The target was the DUF6970 domain-containing protein from Flavobacteriia.

Target sequence: MKTFSISCLCMAFLSGCAPRLSSGPKCLPDALTAFQTWCCASGAHLDKYSFQGQPVYLFEPGTCGADMPTYVLDQHCDTLGFLGGFAGFTQIQGIDFASNASFQGSIWKN

Starting nanobody, numbered sequentially along the chain: DVQLVESGGGLVQPGGSLRLSCAASGRTSSIITMGWFRQAPGKEREFIGAILGGTDITYYALSEKGRFTISRDNSKNTLYLQMNSLRPEDTAVYYCAAKAPDANNENSLKDYWGQGTLVTVSS

Structure prediction before any mutation:
């Protein structure tokens, strides 16, 4: 069995593929590390969206507890708001998120 | 089933503080999340914040940022709401709520509500 370094080939793509850590905001690795200390063991993920002309980062904690909200952070890792949760939030800064945001890519998942 | 009883409401002056309590009883081990809501006369019920079951993770409506703090004492099955810097606009009936599986329909979640406790912020 050969260890295929497809990850190395994706390193050239990885500047487009490394939305994880290498091309995102400098605060994002620390934010993700903090998130991993309390998110669910499975089903958690971090995704990038475009919202009102700005990148936003959605931290979905998974399904280990019903009504867990998705945390929406800006490019400075400041919390802009929440989606879902106990109250069923649908808006960020007074604007419907689903109809005004576009998915840009997955950064991390467990 | 799940029963919730709020206490600690009362009259307080603007700028004051108040701590509300919510005692949970019955099937408390099945509670998935607990939170606080409020309703002023003639208004829709408004979410304040919640704590995730099995964790100490809390989240709040952004309109309440920095003034309200939710905490829990698991040994007493009690949820707290600490309210600081109160304003007349905070006058409302405050409700504790819990979400748990319905005992009679195992694949359905049910919201359980306390009776409410009145908070009046007035000079």
């Amino acid at each position: 069995m050969k260890t295929f370094s497809i990850s190395c080939l994706c390193m050239a793509f990885l500047s487009g593929c490394a939305p994880r850590l290498s091309s995102g905001p400098k605060c994002l690795p620390d934010a993700l590390t903090a998130f991993q200390t309390w998110c669910c063991a499975s089903g958690a993920h971090l995704d990038k969206y475009s919202f009102q002309g700005q990148p936003v980062y959605l931290f979905e904690p998974g399904t280990c507890g019903a009504d867990m909200p998705t945390y929406v952070l800006d490019q400075h890792c400041d919390t802009l708001g929440f989606l879902g949760g106990f109250a069923g939030f649908t808006q960020i800064q007074g604007i419907d998120f689903a109809s005004n945001a576009s998915f840009q890519g997955s950064i991390w998942k467990n | 089933d799940v029963q919730l009883v709020e206490s600690g409401g009362g009259l307080v002056q603007p700028g004051g503080s108040l701590r509300l309590s919510c005692a949970a009883s019955g099937r408390t081990s099945s509670i998935i999340t607990m939170g606080w809501f409020r309703q002023a006369p003639g208004k829709e019920r408004e979410f304040i914040g919640a704590i995730l079951g099995g964790t100490d993770i809390t989240y709040y409506a952004l309109s309440e940022k920095g003034r309200f703090t939710i905490s829990r004492d698991n040994s007493k099955n009690t949820l707290y709401l600490q309210m600081n810097s109160l304003r007349p606009e905070d006058t409302a009936v405050y409700y504790c709520a819990a979400k748990a599986p319905d005992a009679n329909n195992e694949n359905s979640l049910k919201d359980y509500w306390g009776q409410g406790t009145l908070v009046t912020v007035s000079s």

All structures here were computed, so read every binding effect as a prediction rather than a measurement.

The first variant put I32A/T58N/Y59H into CDR1 and CDR2 of the starting template, which had no reliable docking position. The change was predicted to hurt binding. The variant could not be placed reliably either, so no contacts explained the decline.

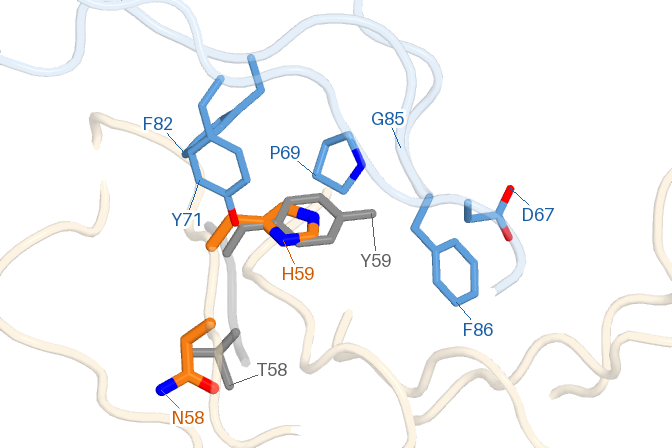
Y59H and T58N near target Asp67, Pro69 and Phe86, with old side chains gray, new ones orange and target residues blue. The close-ups each come from a single predicted structure, whose polar contacts are dashed; the discussion ignores those that don't recur across predictions.

T33I/L52F/L109F added hydrophobic bulk to each CDR of the same template. Predicted affinity declined. The binding mode stayed uncertain, so extra greasy surface alone was apparently not enough to anchor the nanobody.

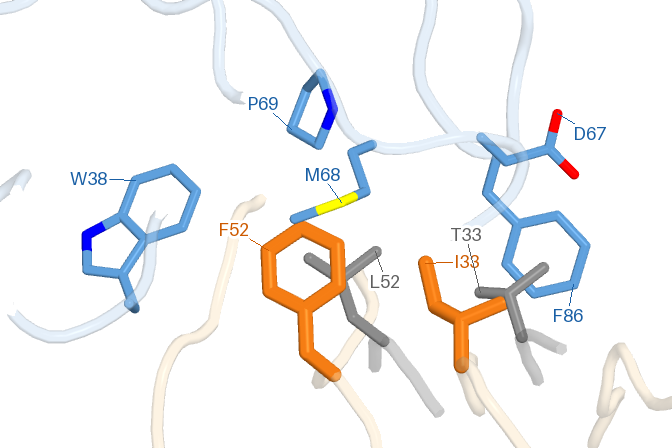
L52F and T33I near target Trp38, Met68 and Phe86.

I32F/M34L/K99Y introduced aromatics in CDR1 and CDR3 and swapped a CDR1 methionine for leucine. Modeled binding worsened. Without a trustworthy complex, the cause could not be traced.

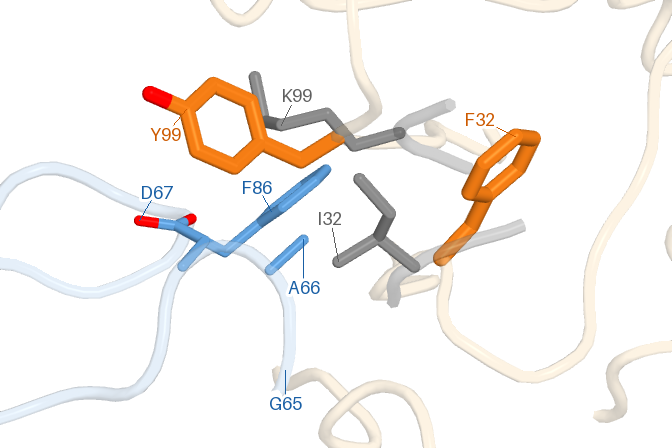
K99Y and I32F near target Ala66, Asp67 and Phe86.

G35R/L52D/Y59G placed charges in CDR1 and CDR2 and removed a CDR2 aromatic ring. There was reason to expect weaker binding. Again, no dependable interface emerged to show why.

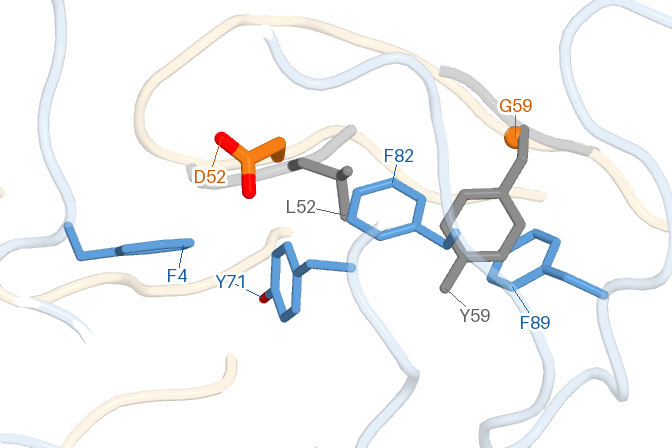
Y59G and L52D near target Tyr71, Phe82 and Phe89, with the old binder laid onto the new pose.

L52V/Y59F shortened one CDR2 side chain and took the hydroxyl off another. The change hurt computed binding, and the nanobody's placement remained unresolved.

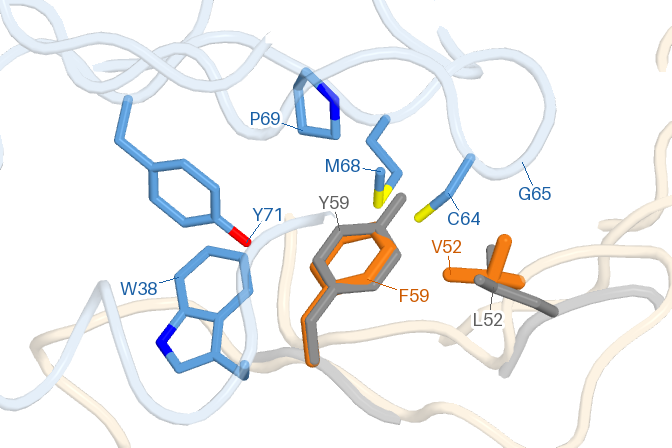
Y59F and L52V near target Trp38, Met68 and Tyr71, with the old binder laid onto the new pose.

I32L/I57F replaced two isoleucines of the starting sequence, in CDR1 and CDR2. Predicted affinity improved greatly, and this variant became the template. A well-defined complex appeared, with Leu32 against target Ala66 and Phe57 against target Trp38. A phenyl ring offers tryptophan a broad, flat partner, while leucine can cover an alanine's methyl group. Both plausibly helped, though neither mutation was tested alone.

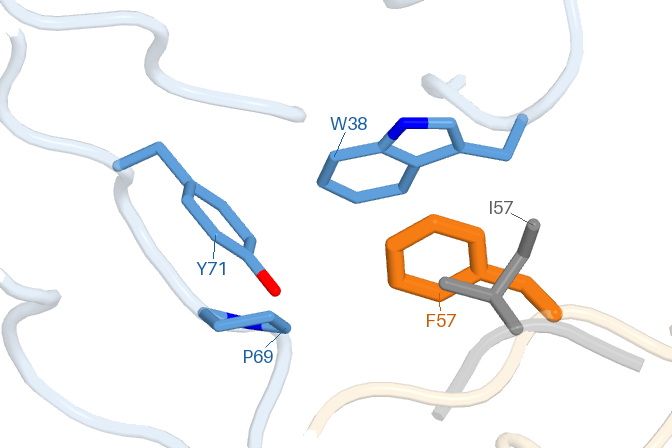
I57F near target Trp38, Pro69 and Tyr71.

Next came L32Y/T33I/K99R. In the template, Leu32 touched target Ala66, Thr33 touched target Phe86, and Lys99 lay against that ring while forming a salt bridge with target Asp67. Modeled binding worsened. Those contacts survived, Ile33 also reached target Asp67, and binder Tyr59 gained a hydrogen bond to that aspartate's backbone. However, framework Phe47 lost contact with target Phe86, suggesting that the larger side chains disturbed how the ring was seated.

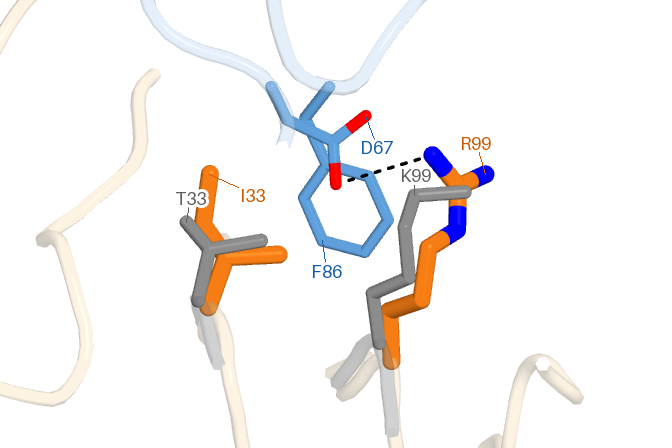
K99R and T33I near target Asp67 and Phe86.

F57I/L109R/D111A removed the ring beside target Trp38 and changed two CDR3 residues, Leu109 and Asp111, which only grazed target Ala66 and Phe86, respectively. Much weaker binding was expected. Ile57 still touched target Trp38, Arg109 rested on target Ala66, and Ala111 had no lasting contact. Binder Thr33 gained a hydrogen bond to the backbone of target Ala66, while binder Tyr59 left target Gly85. Losing the aromatic pairing was a plausible cause, given the earlier gain with Phe57, but the CDR3 mutations could have contributed.

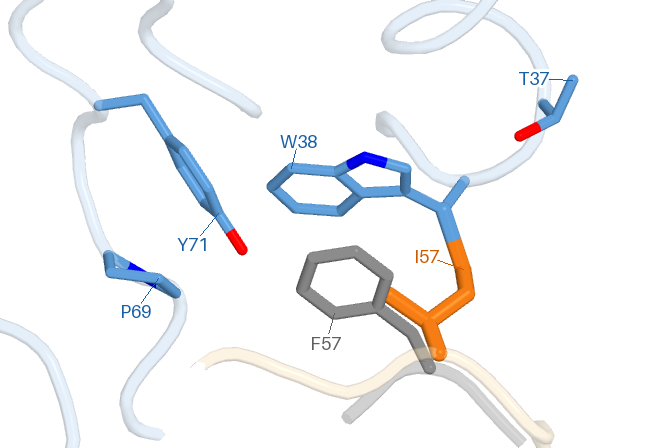
F57I near target Trp38, Pro69 and Tyr71.

L32Y/T33I/D111K enlarged the CDR1 residues touching target Ala66 and Phe86, and reversed the charge of Asp111 at the fringe of that phenylalanine. The change was predicted to hurt binding. Tyr32 and Ile33 kept their predecessors' partners, and Lys111 packed against target Phe86. Binder Phe57 also reached target Pro69, and binder Tyr59 hydrogen-bonded to the backbone of target Asp67. These gains did not explain the decline, although L32Y/T33I had now appeared in two losing variants.

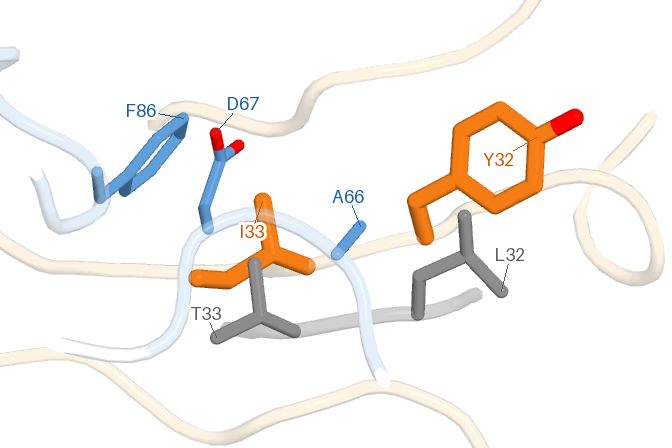
T33I and L32Y near target Ala66, Asp67 and Phe86.

Y59F/K99T altered CDR2 and CDR3. Tyr59 had lain against target Pro69, Phe82 and Gly85 and hydrogen-bonded to the backbone of target Phe86, while Lys99 supplied the salt bridge to target Asp67. Predicted affinity fell sharply. The variant no longer docked reliably. Phenylalanine lacks the hydroxyl and threonine is short and uncharged, so two polar anchors were probably lost together.

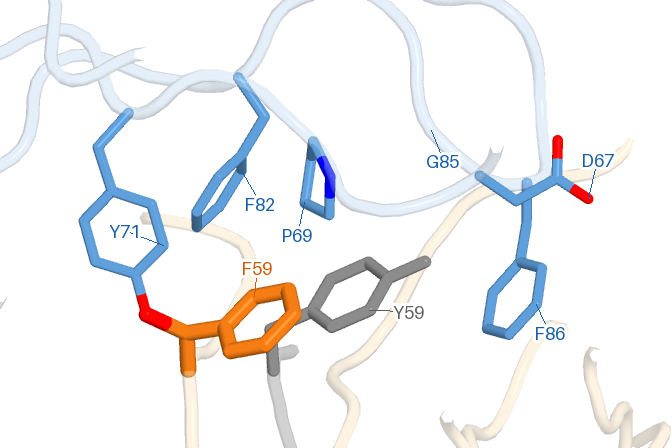
Y59F near target Asp67, Pro69, Phe82 and Phe86.

L52I/D111K changed Leu52 in CDR2, which touched target Trp38 and Met68, and Asp111, which only brushed target Phe86. Modeled binding improved, making this the new template. Ile52 kept only the methionine contact, while Lys111 packed against target Phe86 and hydrogen-bonded to its backbone. Binder Thr33 now hydrogen-bonded to target Asp67 and the backbone of target Ala66, and binder Lys99 kept its salt bridge despite losing its packing against the aspartate. The added hydrogen bonds probably helped. Since D111K had also appeared in a losing variant, it could not simply take the credit.

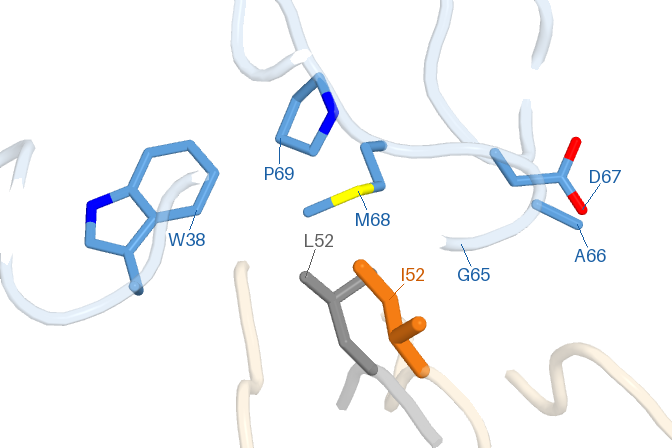
L52I near target Trp38, Asp67 and Met68.

T33I/I52G/K99R replaced that hydrogen-bonding threonine, the isoleucine on target Met68 and the lysine paired with target Asp67. There was reason to expect far weaker binding. Ile33 touched target Asp67 and Phe86 without hydrogen bonds, Gly52 made no stable contact, and Arg99 kept the salt bridge. Binder Phe47 and Tyr59 both lost target Phe82, which binder Leu62 now touched in place of target Thr79. Removing polar bonds and hydrophobic support together likely shifted the interface.

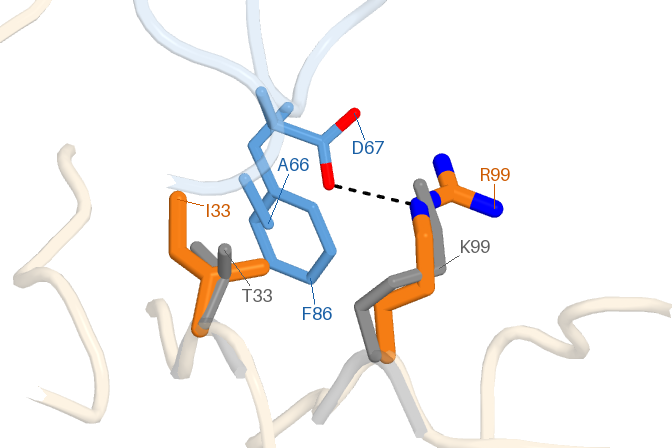
T33I and K99R near target Ala66, Asp67 and Phe86.

A50F/F57W/K99H changed Ala50 in CDR2, which sat against target Phe86, Phe57 on target Trp38 and Pro69, and the salt-bridging Lys99. The change badly hurt predicted binding. No credible docking position remained. Phe50 may have filled the space needed by target Phe86, and a short, mostly neutral histidine is a poor substitute for lysine. The effect of Trp57 could not be separated out.

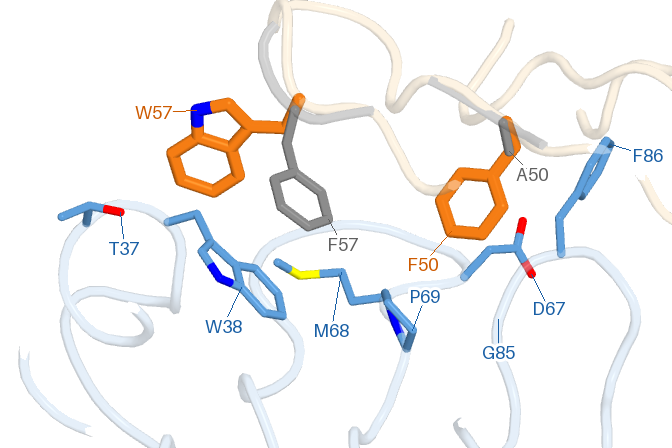
F57W and A50F near target Trp38, Pro69 and Phe86, with the variant laid onto the earlier design's pose.

T33V/F57Y removed the hydroxyl from the threonine bonded to target Ala66 and Asp67, and added one to the ring on target Trp38 and Pro69. Predicted affinity stayed about level with the template, which was kept. Val33 touched target Ala66 and Phe86 without hydrogen bonds, while Tyr57 retained target Trp38 and hydrogen-bonded to target Tyr71. A gain at one site may have offset a loss at the other, or both may have mattered little.

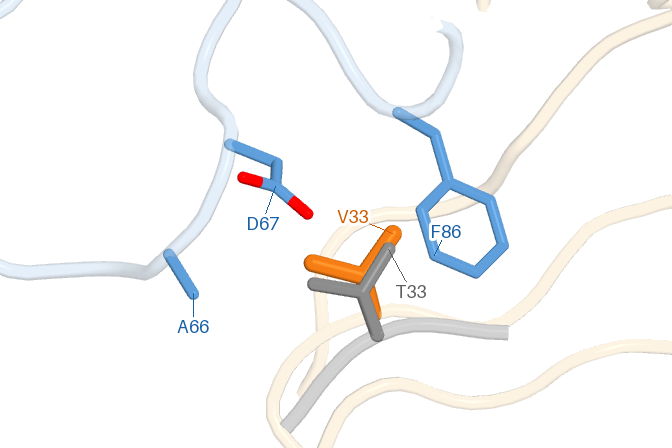
T33V near target Ala66, Asp67 and Phe86.

D56G/K99R/L109K changed Asp56 in CDR2 and Leu109 in CDR3, neither in consistent contact with the target, along with Lys99, which engaged target Asp67 and Phe86. Computed binding improved, and the variant became the template. Arg99 left the phenylalanine but both packed against and salt-bridged target Asp67, which binder Ile52 now touched too. Gly56 and Lys109 stayed off the interface, and binder Leu62 lost target Thr79. Arginine's flat guanidinium suits a carboxylate, but K99R had also been in two losing variants, so loop flexibility or a more positive overall charge may have mattered.

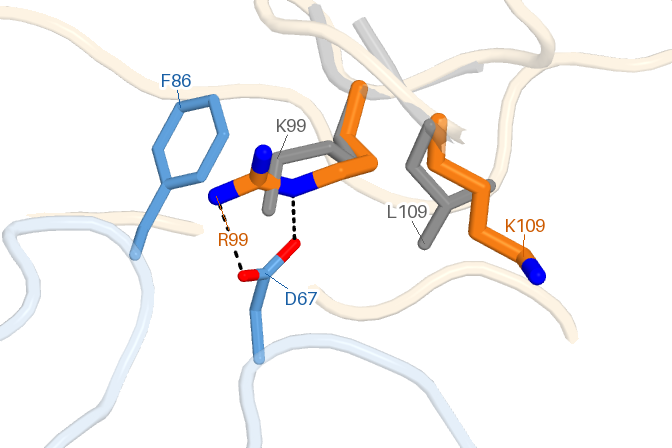
K99R and L109K with target Asp67 and Phe86, the old binder laid onto the new pose.

T33G/R99K removed the threonine side chain beside target Ala66, Asp67 and Phe86, and returned the arginine on target Asp67 to lysine. Binding was expected to be much weaker. Gly33 only skimmed target Phe86, while Lys99 kept the salt bridge and regained that ring. Binder Ile52 lost its contact with target Asp67, and binder Tyr59 lost its hydrogen bond to that residue's backbone. Because lysine had served in earlier templates, glycine was the likelier cause, removing packing and hydrogen bonds while perhaps loosening CDR1.

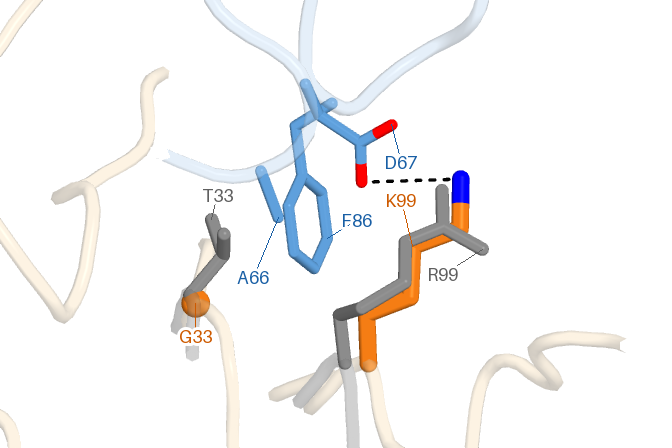
R99K and T33G near target Ala66, Asp67 and Phe86.

The best design overall carried I32L/L52I/D56G/I57F/K99R/L109K/D111K. It had a confidently modeled interface and was predicted to bind far better than the starting nanobody.

Final sequence: DVQLVESGGGLVQPGGSLRLSCAASGRTSSILTMGWFRQAPGKEREFIGAIIGGTGFTYYALSEKGRFTISRDNSKNTLYLQMNSLRPEDTAVYYCAARAPDANNENSKKKYWGQGTLVTVSS

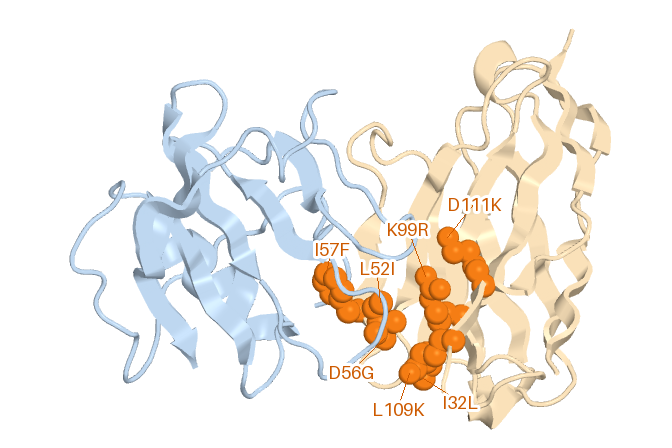
The final complex, with the target pale blue, the binder pale orange and side chains that differ from the start as orange spheres.

The predictions favored a binder that surrounded target Phe86 and supplied polar partners for target Asp67. Binder Thr33, Phe37, Phe47, Ala50, Ala97 and Lys111 enclosed the phenylalanine, with Lys111 also bonding to its backbone and Phe47 extending over target Phe82, Ala87 and Phe89. Around the aspartate, the preferred arrangement was a long cationic side chain at binder position 99, a small hydrogen-bonding threonine at 33, and a tyrosine at 59 linking the backbones of target Asp67 and Phe86. An aromatic at binder position 57, phenylalanine or possibly tyrosine, suited target Trp38, while aliphatic side chains at 32 and 52 covered target Ala66 and Met68.

Since the mutations came in groups, the warnings are inferences. The models argued against glycine at binder positions 33 or 52, extra bulk at 32, 33 or 50, and losing the ring at 57, the hydroxyl at 59 or the positive charge at 99.